Side-chain changes in a minibinder against a Rhodococcus ferredoxin

The target is the ferredoxin subunit of a Rhodococcus non-heme iron oxygenase: MESTKARLCSFSDLKEGDVIKASSDPPIAAYLVNGEVFATSNICTHGNSELSDGYLDGDRIECGLHLAQFCIRTGAPGAPAAVPLATYNVEVIDGDVYVDLPAQPI

The starting design is a 65-residue minibinder: SFFRRHAALARSEEGARRISDDDAERLLRLFRARRRAGELTPEEWAAYMRVSQIYVRRRKARRAA

Predicted structure:
Amino acid sequence: MESTKARLCSFSDLKEGDVIKASSDPPIAAYLVNGEVFATSNICTHGNSELSDGYLDGDRIECGLHLAQFCIRTGAPGAPAAVPLATYNVEVIDGDVYVDLPAQPI
Amino acid sequence: SFFRRHAALARSEEGARRISDDDAERLLRLFRARRRAGELTPEEWAAYMRVSQIYVRRRKARRAA
Repeated sequence: MESTKARLCSFSDLKEGDVIKASSDPPIAAYLVNGEVFATSNICTHGNSELSDGYLDGDRIECGLHLAQFCIRTGAPGAPAAVPLATYNVEVIDGDVYVDLPAQPI
Repeated sequence: SFFRRHAALARSEEGARRISDDDAERLLRLFRARRRAGELTPEEWAAYMRVSQIYVRRRKARRAA
């Protein structure tokens, strides 16, 4: 499956130690931790809440409704979550944040 | 102490709603530190979840306004 680069936001939209809703469709959250940008699905696999409304504790994003935690680097779930979070490959090019998305049919 | 008083207040939904957003932010940081240390009691887990849900719902409502 071919992939395409999609622009999410400006790097300047990100704040160290914080998360934003970078895309609504597909739902993508973006994070800035120690100068590095990460991207995951914005939908908590435990309860369908938006992770951008949650709390970033180091490299783990915490859902505020049921306290599920996920590693932002790998998507690995922490209890009570059991289903991994989708992650995206990220590049920062000339101050803009891009992710690789699957090529869309049609 | 701040933690003991506010965690006790958060043992009920009504008490938790009386916690200001600033106090809730501070309380949640203390809950998270105790979570990392494996020091939360079952009652403190319930209080943590209750405060977190109220705080998140208030923040979401503010963003939508």

On the target, the site combines the strand residues Tyr55, Asp57, Glu62, Leu67 and Gln69 with the helical Asp53 and the loops around Gly54, Gly64 to His66, Ala79 and Pro80. The binder's third helix offers Arg32 and Arg35 to target Glu62, and Arg36 to target Asp57. Its fourth helix runs past target Leu67 and Gly64 toward Asp53.

All structures and binding effects here are computed, not measured in a laboratory. Each candidate carries one or more binder mutations and is compared with the reference, the best design so far.

For the Y55D candidate, the predicted strength of binding grows. The binder's Tyr55, in the fourth helix, has no steady contact, whereas aspartate there hydrogen bonds to the target's own Tyr55. Binder Leu28 and Arg59 now pack against that ring and Tyr48 against target Glu62, though Arg59 loses its bond to the target's Gly54 backbone. A short hydrogen-bond acceptor seems to suit the target tyrosine, and Y55D enters the reference.

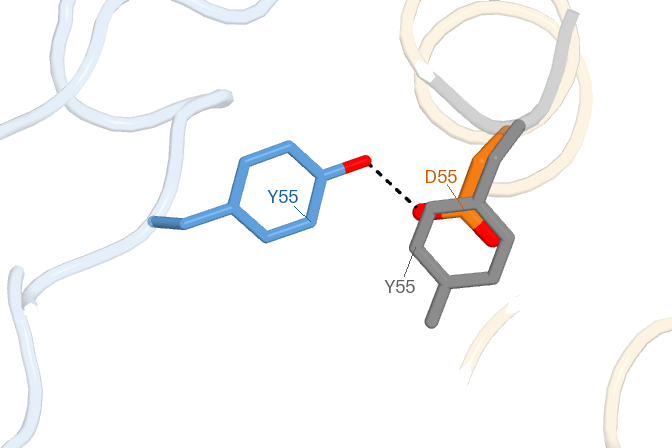
Y55D beside target Tyr55, with the old side chain in gray, the new one in orange and target residues in blue. Here and below, any dashes link polar atoms that lie close in one sampled model; only those that persist from model to model count as bonds in the text.

Binding is evaluated for R35K, which is predicted to hurt it. Binder Arg35 forms a salt bridge with target Glu62, hydrogen bonds to the Leu67 backbone and rests against Gln69. Lysine keeps only the salt bridge, and the binder's newly gained hold on target Tyr55 loosens. The charge is unchanged, so the loss probably reflects arginine's broad guanidinium group, which can serve several partners at once.

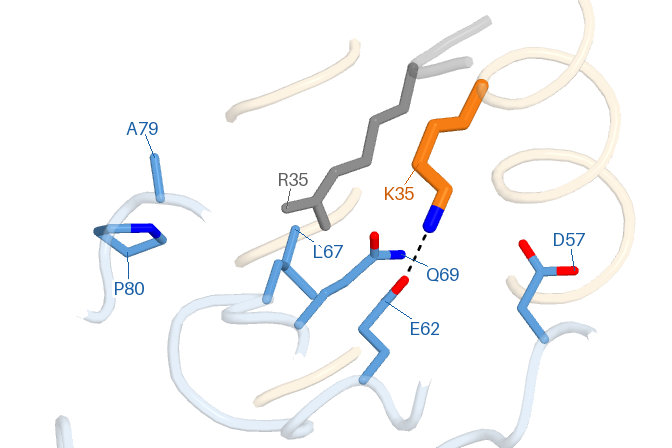
R35K with target Asp57, Glu62, Leu67, Gln69, Ala79 and Pro80.

I'd call S52F a heavy loser for predicted binding. Binder Ser52, in the fourth helix, hydrogen bonds to the backbone of target Gly64. Phenylalanine gives that up to touch target Gly54, Tyr55, Glu62 to Gly64 and Leu67, while binder Leu28, Tyr48 and Gln53 lose packing. The ring probably crowds a spot better suited to a small polar group.

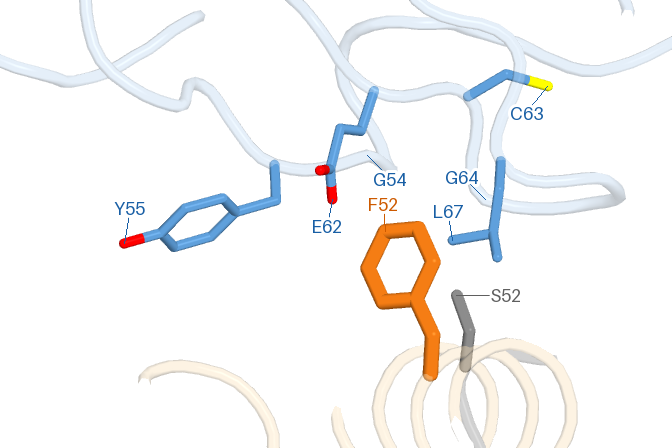
S52F among target Gly54, Tyr55, Glu62, Cys63, Gly64 and Leu67.

Carrying R32V, the binder is predicted to be much weaker than the reference. Binder Arg32 lies along target Tyr55, Asp57 and Glu62 and forms a salt bridge with Glu62. Valine touches only Asp57, apparently lacking both the reach and the charge for this acidic patch.

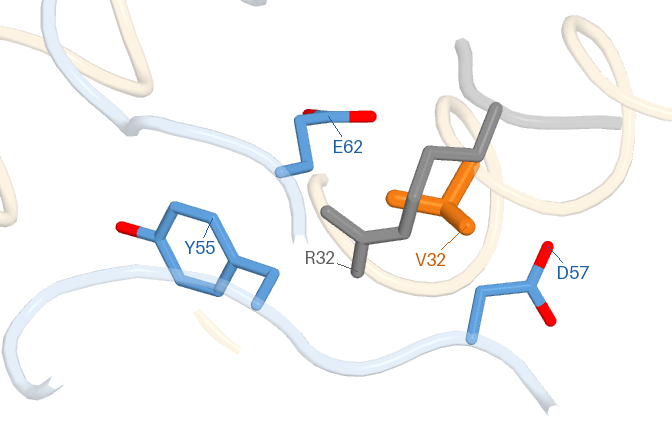
R32V with target Tyr55, Asp57 and Glu62.

For the Y48F candidate, modelled binding stays about the same. Removing the hydroxyl from this fourth-helix residue ends its contact with target Glu62, hydrogen bond included, but the ring still lies on Leu67. Binder Asp55 also loses its hydrogen bond, while Lys60 gains a salt bridge with target Asp53, which may compensate. The reference keeps Tyr48.

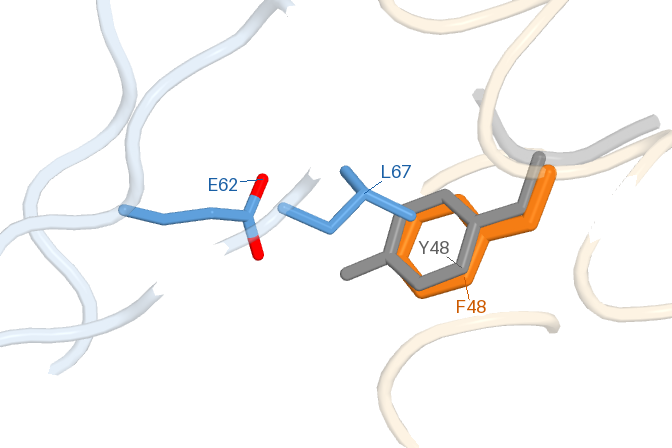
Y48F beside target Glu62 and Leu67.

Evaluated next, Y48P is predicted to hurt binding. Proline loses target Glu62 and only grazes Leu67, and although binder Phe31 now packs on Leu67, several contacts with target Tyr55 disappear. Proline also lacks the backbone NH that a helix relies on, which may add to the cost.

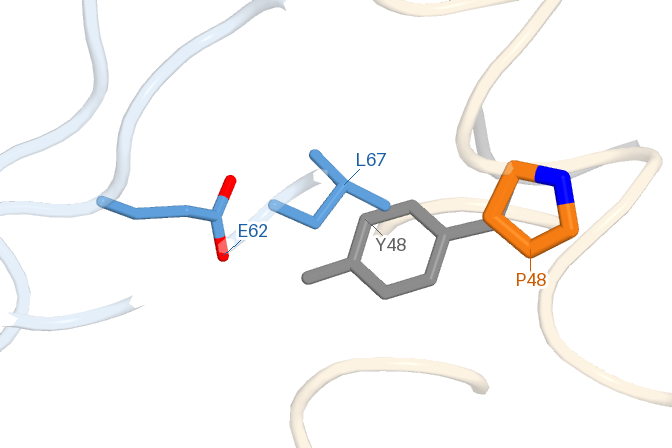
Y48P beside target Glu62 and Leu67.

I'd call Y48Q a winner for predicted binding. Like tyrosine, glutamine hydrogen bonds to target Glu62 and packs against Leu67. No contact is gained, and binder Arg59 slips off target Tyr55, so the contacts alone do not explain the improvement. A slimmer, flexible side chain may simply fit more easily. Y48Q joins Y55D in the reference.

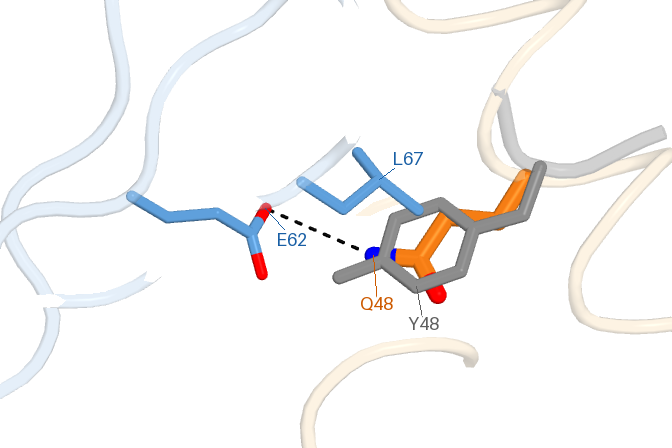
Y48Q beside target Glu62 and Leu67.

With Q48L, the binder is expected to be far weaker than the reference. Leucine keeps the packing on target Leu67 but cannot hydrogen bond to Glu62. That loss may not be the whole explanation, since phenylalanine in place of tyrosine drops the same bond at little cost. Shape probably matters too, and a branched hydrocarbon may sit poorly beside the carboxylate.

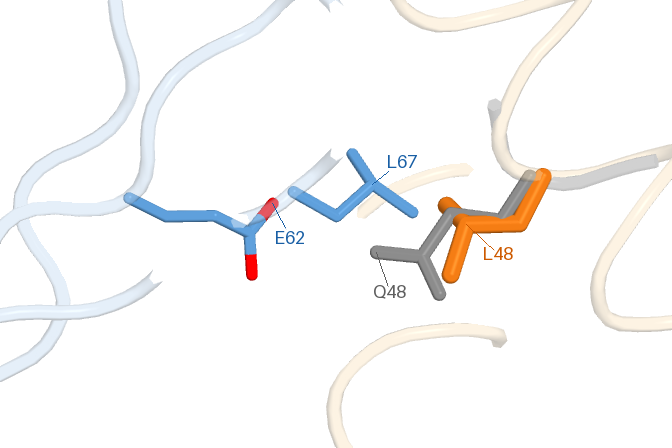
Q48L beside target Glu62 and Leu67.

For the W45F candidate, predicted binding shrinks sharply. Binder Trp45, early in the fourth helix, packs against target Leu67. With phenylalanine the complex cannot be modelled reliably, so there are no new contacts to explain the drop. Trp45 stays in the reference.

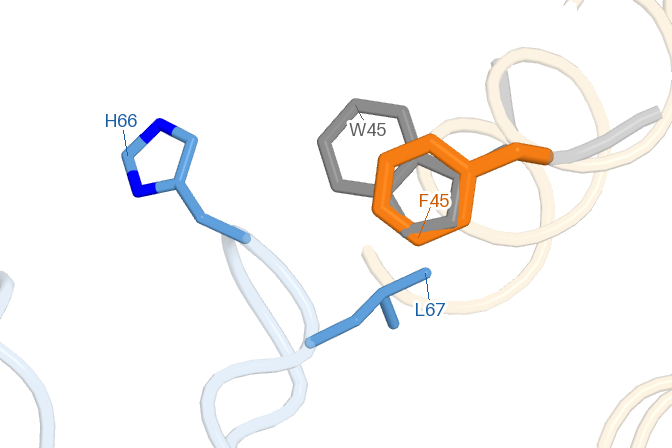
W45F laid onto the earlier design's pose, near target His66 and Leu67.

When evaluated, S12T neither helps nor hurts predicted binding. Position 12 lies in a binder loop, where neither serine nor threonine steadily touches the target. A hydrogen bond appears between binder Arg59 and target Tyr55 without evident benefit, and the reference is unchanged.

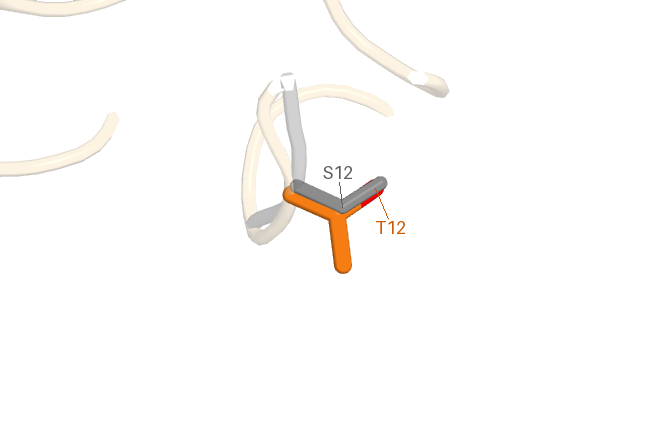
S12T, with no target residue close enough to be drawn.

I'd call K60Y a clear loser, with a large fall in predicted binding. Binder Lys60, late in the fourth helix, rests against target Asp53. The tyrosine candidate has no dependable placement on the target, so any reason is tentative, but a bulky neutral ring may suit that acidic neighbour less than a flexible positive chain does.

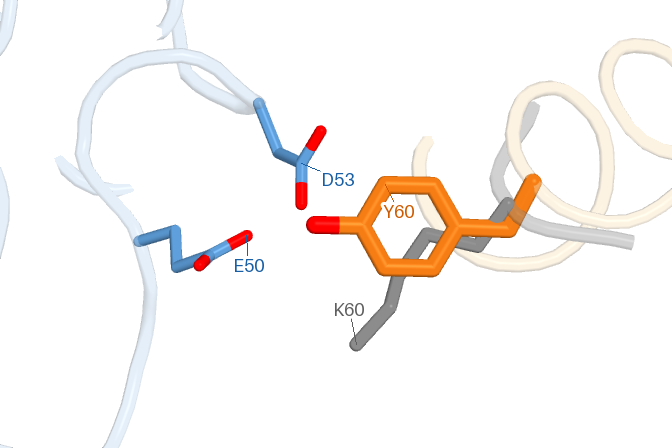
K60Y laid onto the earlier design's pose, near target Glu50 and Asp53.

Carrying S12T+E39R+W45F+A46Q, the binder is predicted to be stronger than the reference. Phe45 packs on target Leu67 as tryptophan does, while binder loop positions 12 and 39 and helix position 46 make no steady contact before or after. The contacts do not account for the gain, and no single mutation can be credited. E39R and A46Q are untested alone, S12T alone is neutral, and W45F alone fares very poorly, so its effect appears to depend on context. All four enter the reference.

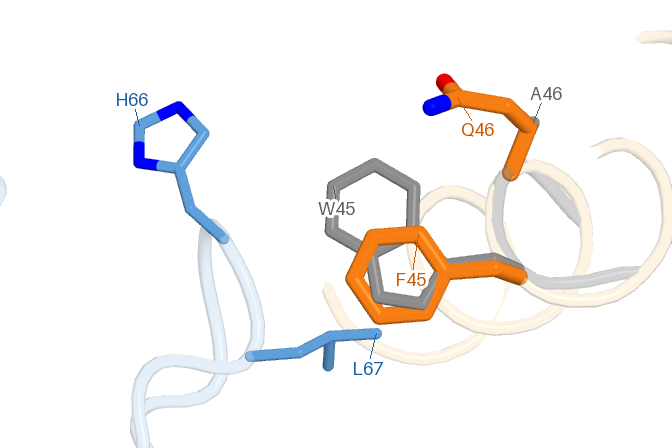
W45F and A46Q near target His66 and Leu67.

For the R59W candidate, the computed strength of binding shrinks greatly. Binder Arg59, in the fourth helix, hydrogen bonds to the backbone of target Asp53. Tryptophan leaves the binding pose uncertain. Its rigid, uncharged ring plausibly cannot replace a long, flexible donor there.

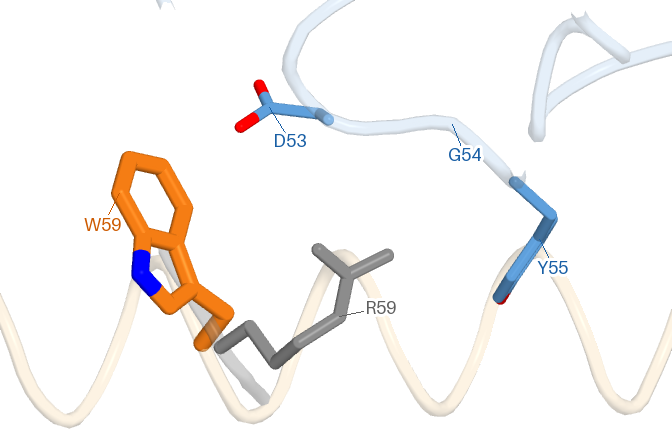
R59W laid onto the earlier design's pose, near target Asp53, Gly54 and Tyr55.

Evaluated together, R32K+R35H+M49W+S52Y are predicted to hurt binding severely. They replace both arginines that pair with target Glu62, the methionine lying on target His66 and Leu67, and the serine that bonds to target Gly64 and, through its backbone, Tyr55. No trustworthy pose emerges and the blame cannot be divided, though the result agrees with earlier losses at binder positions 32, 35 and 52.

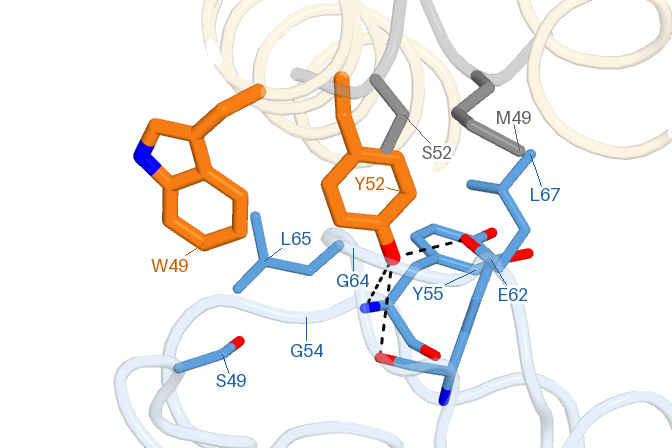
S52Y and M49W with target Ser49, Gly54, Tyr55, Glu62, Gly64, Leu65 and Leu67.

I'd call R35K, now tried on the updated reference, a loser for predicted binding. Lysine again keeps the salt bridge with target Glu62, but gives up arginine's hydrogen bonds to the Leu67 and Ala79 backbones and its packing on Gln69. The same result in two backgrounds suggests that charge alone is not enough here.

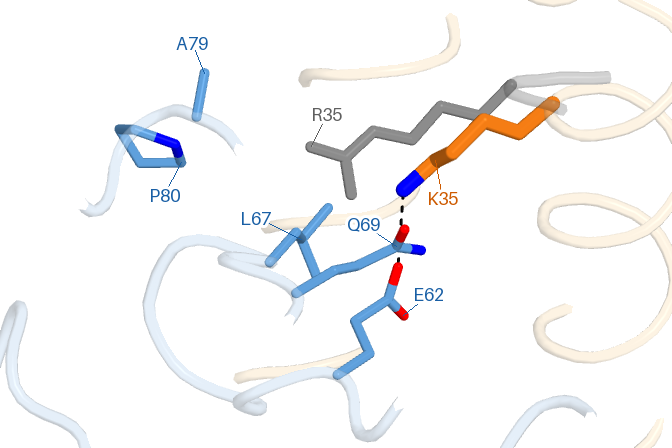
R35K with target Glu62, Leu67, Gln69, Ala79 and Pro80.

With D55F, the binder is expected to be much weaker than the reference. The hydrogen bond to target Tyr55 vanishes, and phenylalanine, like the original tyrosine, finds no steady contact. Binder Gln48 also loses its bond to target Glu62, and Arg35 its packing on Gln69. New contacts from binder Arg59 and Lys60 to target Gly54 and Asp53 apparently fail to compensate, so Asp55 stays.

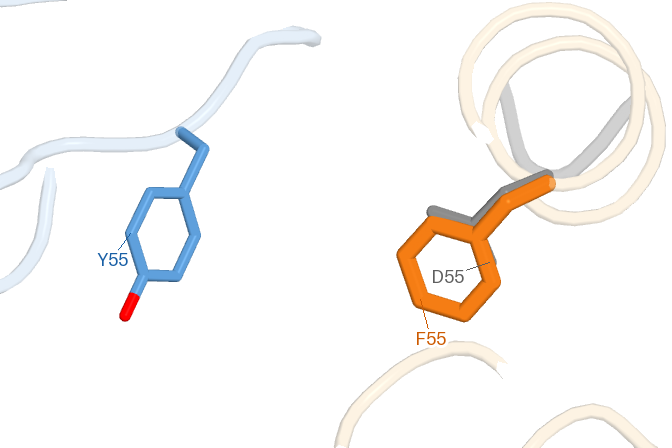
D55F beside target Tyr55.

The best design overall carries S12T+E39R+W45F+A46Q+Y48Q+Y55D. It has a confidently modelled interface and is predicted to bind far better than the starting design.

Its sequence is: SFFRRHAALARTEEGARRISDDDAERLLRLFRARRRAGRLTPEEFQAQMRVSQIDVRRRKARRAA

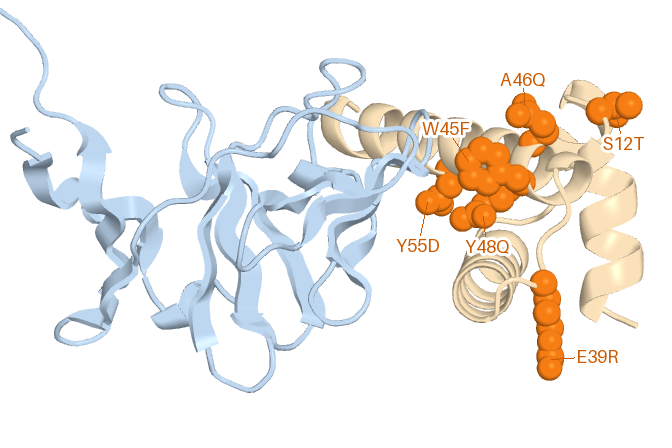
The whole final complex, with the target in pale blue, the binder in pale orange and the side chains that differ from the start as orange spheres.

Against this target, the predictions favor long, positively charged side chains facing the acidic residues. Binder Arg32 and Arg35 pair with target Glu62, and Arg35 also reaches backbone groups that lysine misses. Arg59 and Lys60 are favored over aromatic rings beside target Asp53. Binder Arg36 and Arg63 add salt bridges to target Asp57 and Asp53, though neither is varied here.

Between these charged groups, the predictions favor modestly sized polar residues on the binder: Asp55 for target Tyr55, Ser52 for the Gly64 backbone, and Gln48 to bond with Glu62 while resting on Leu67. Target Leu67 is also covered by binder Met49 and an aromatic at position 45, where phenylalanine is supported only alongside its accompanying mutations. The models disfavor shortening the arginines at 32 and 35, placing leucine or proline at 48, and introducing bulky rings at 52, 55, 59 or 60, even when a ring touches more of the target.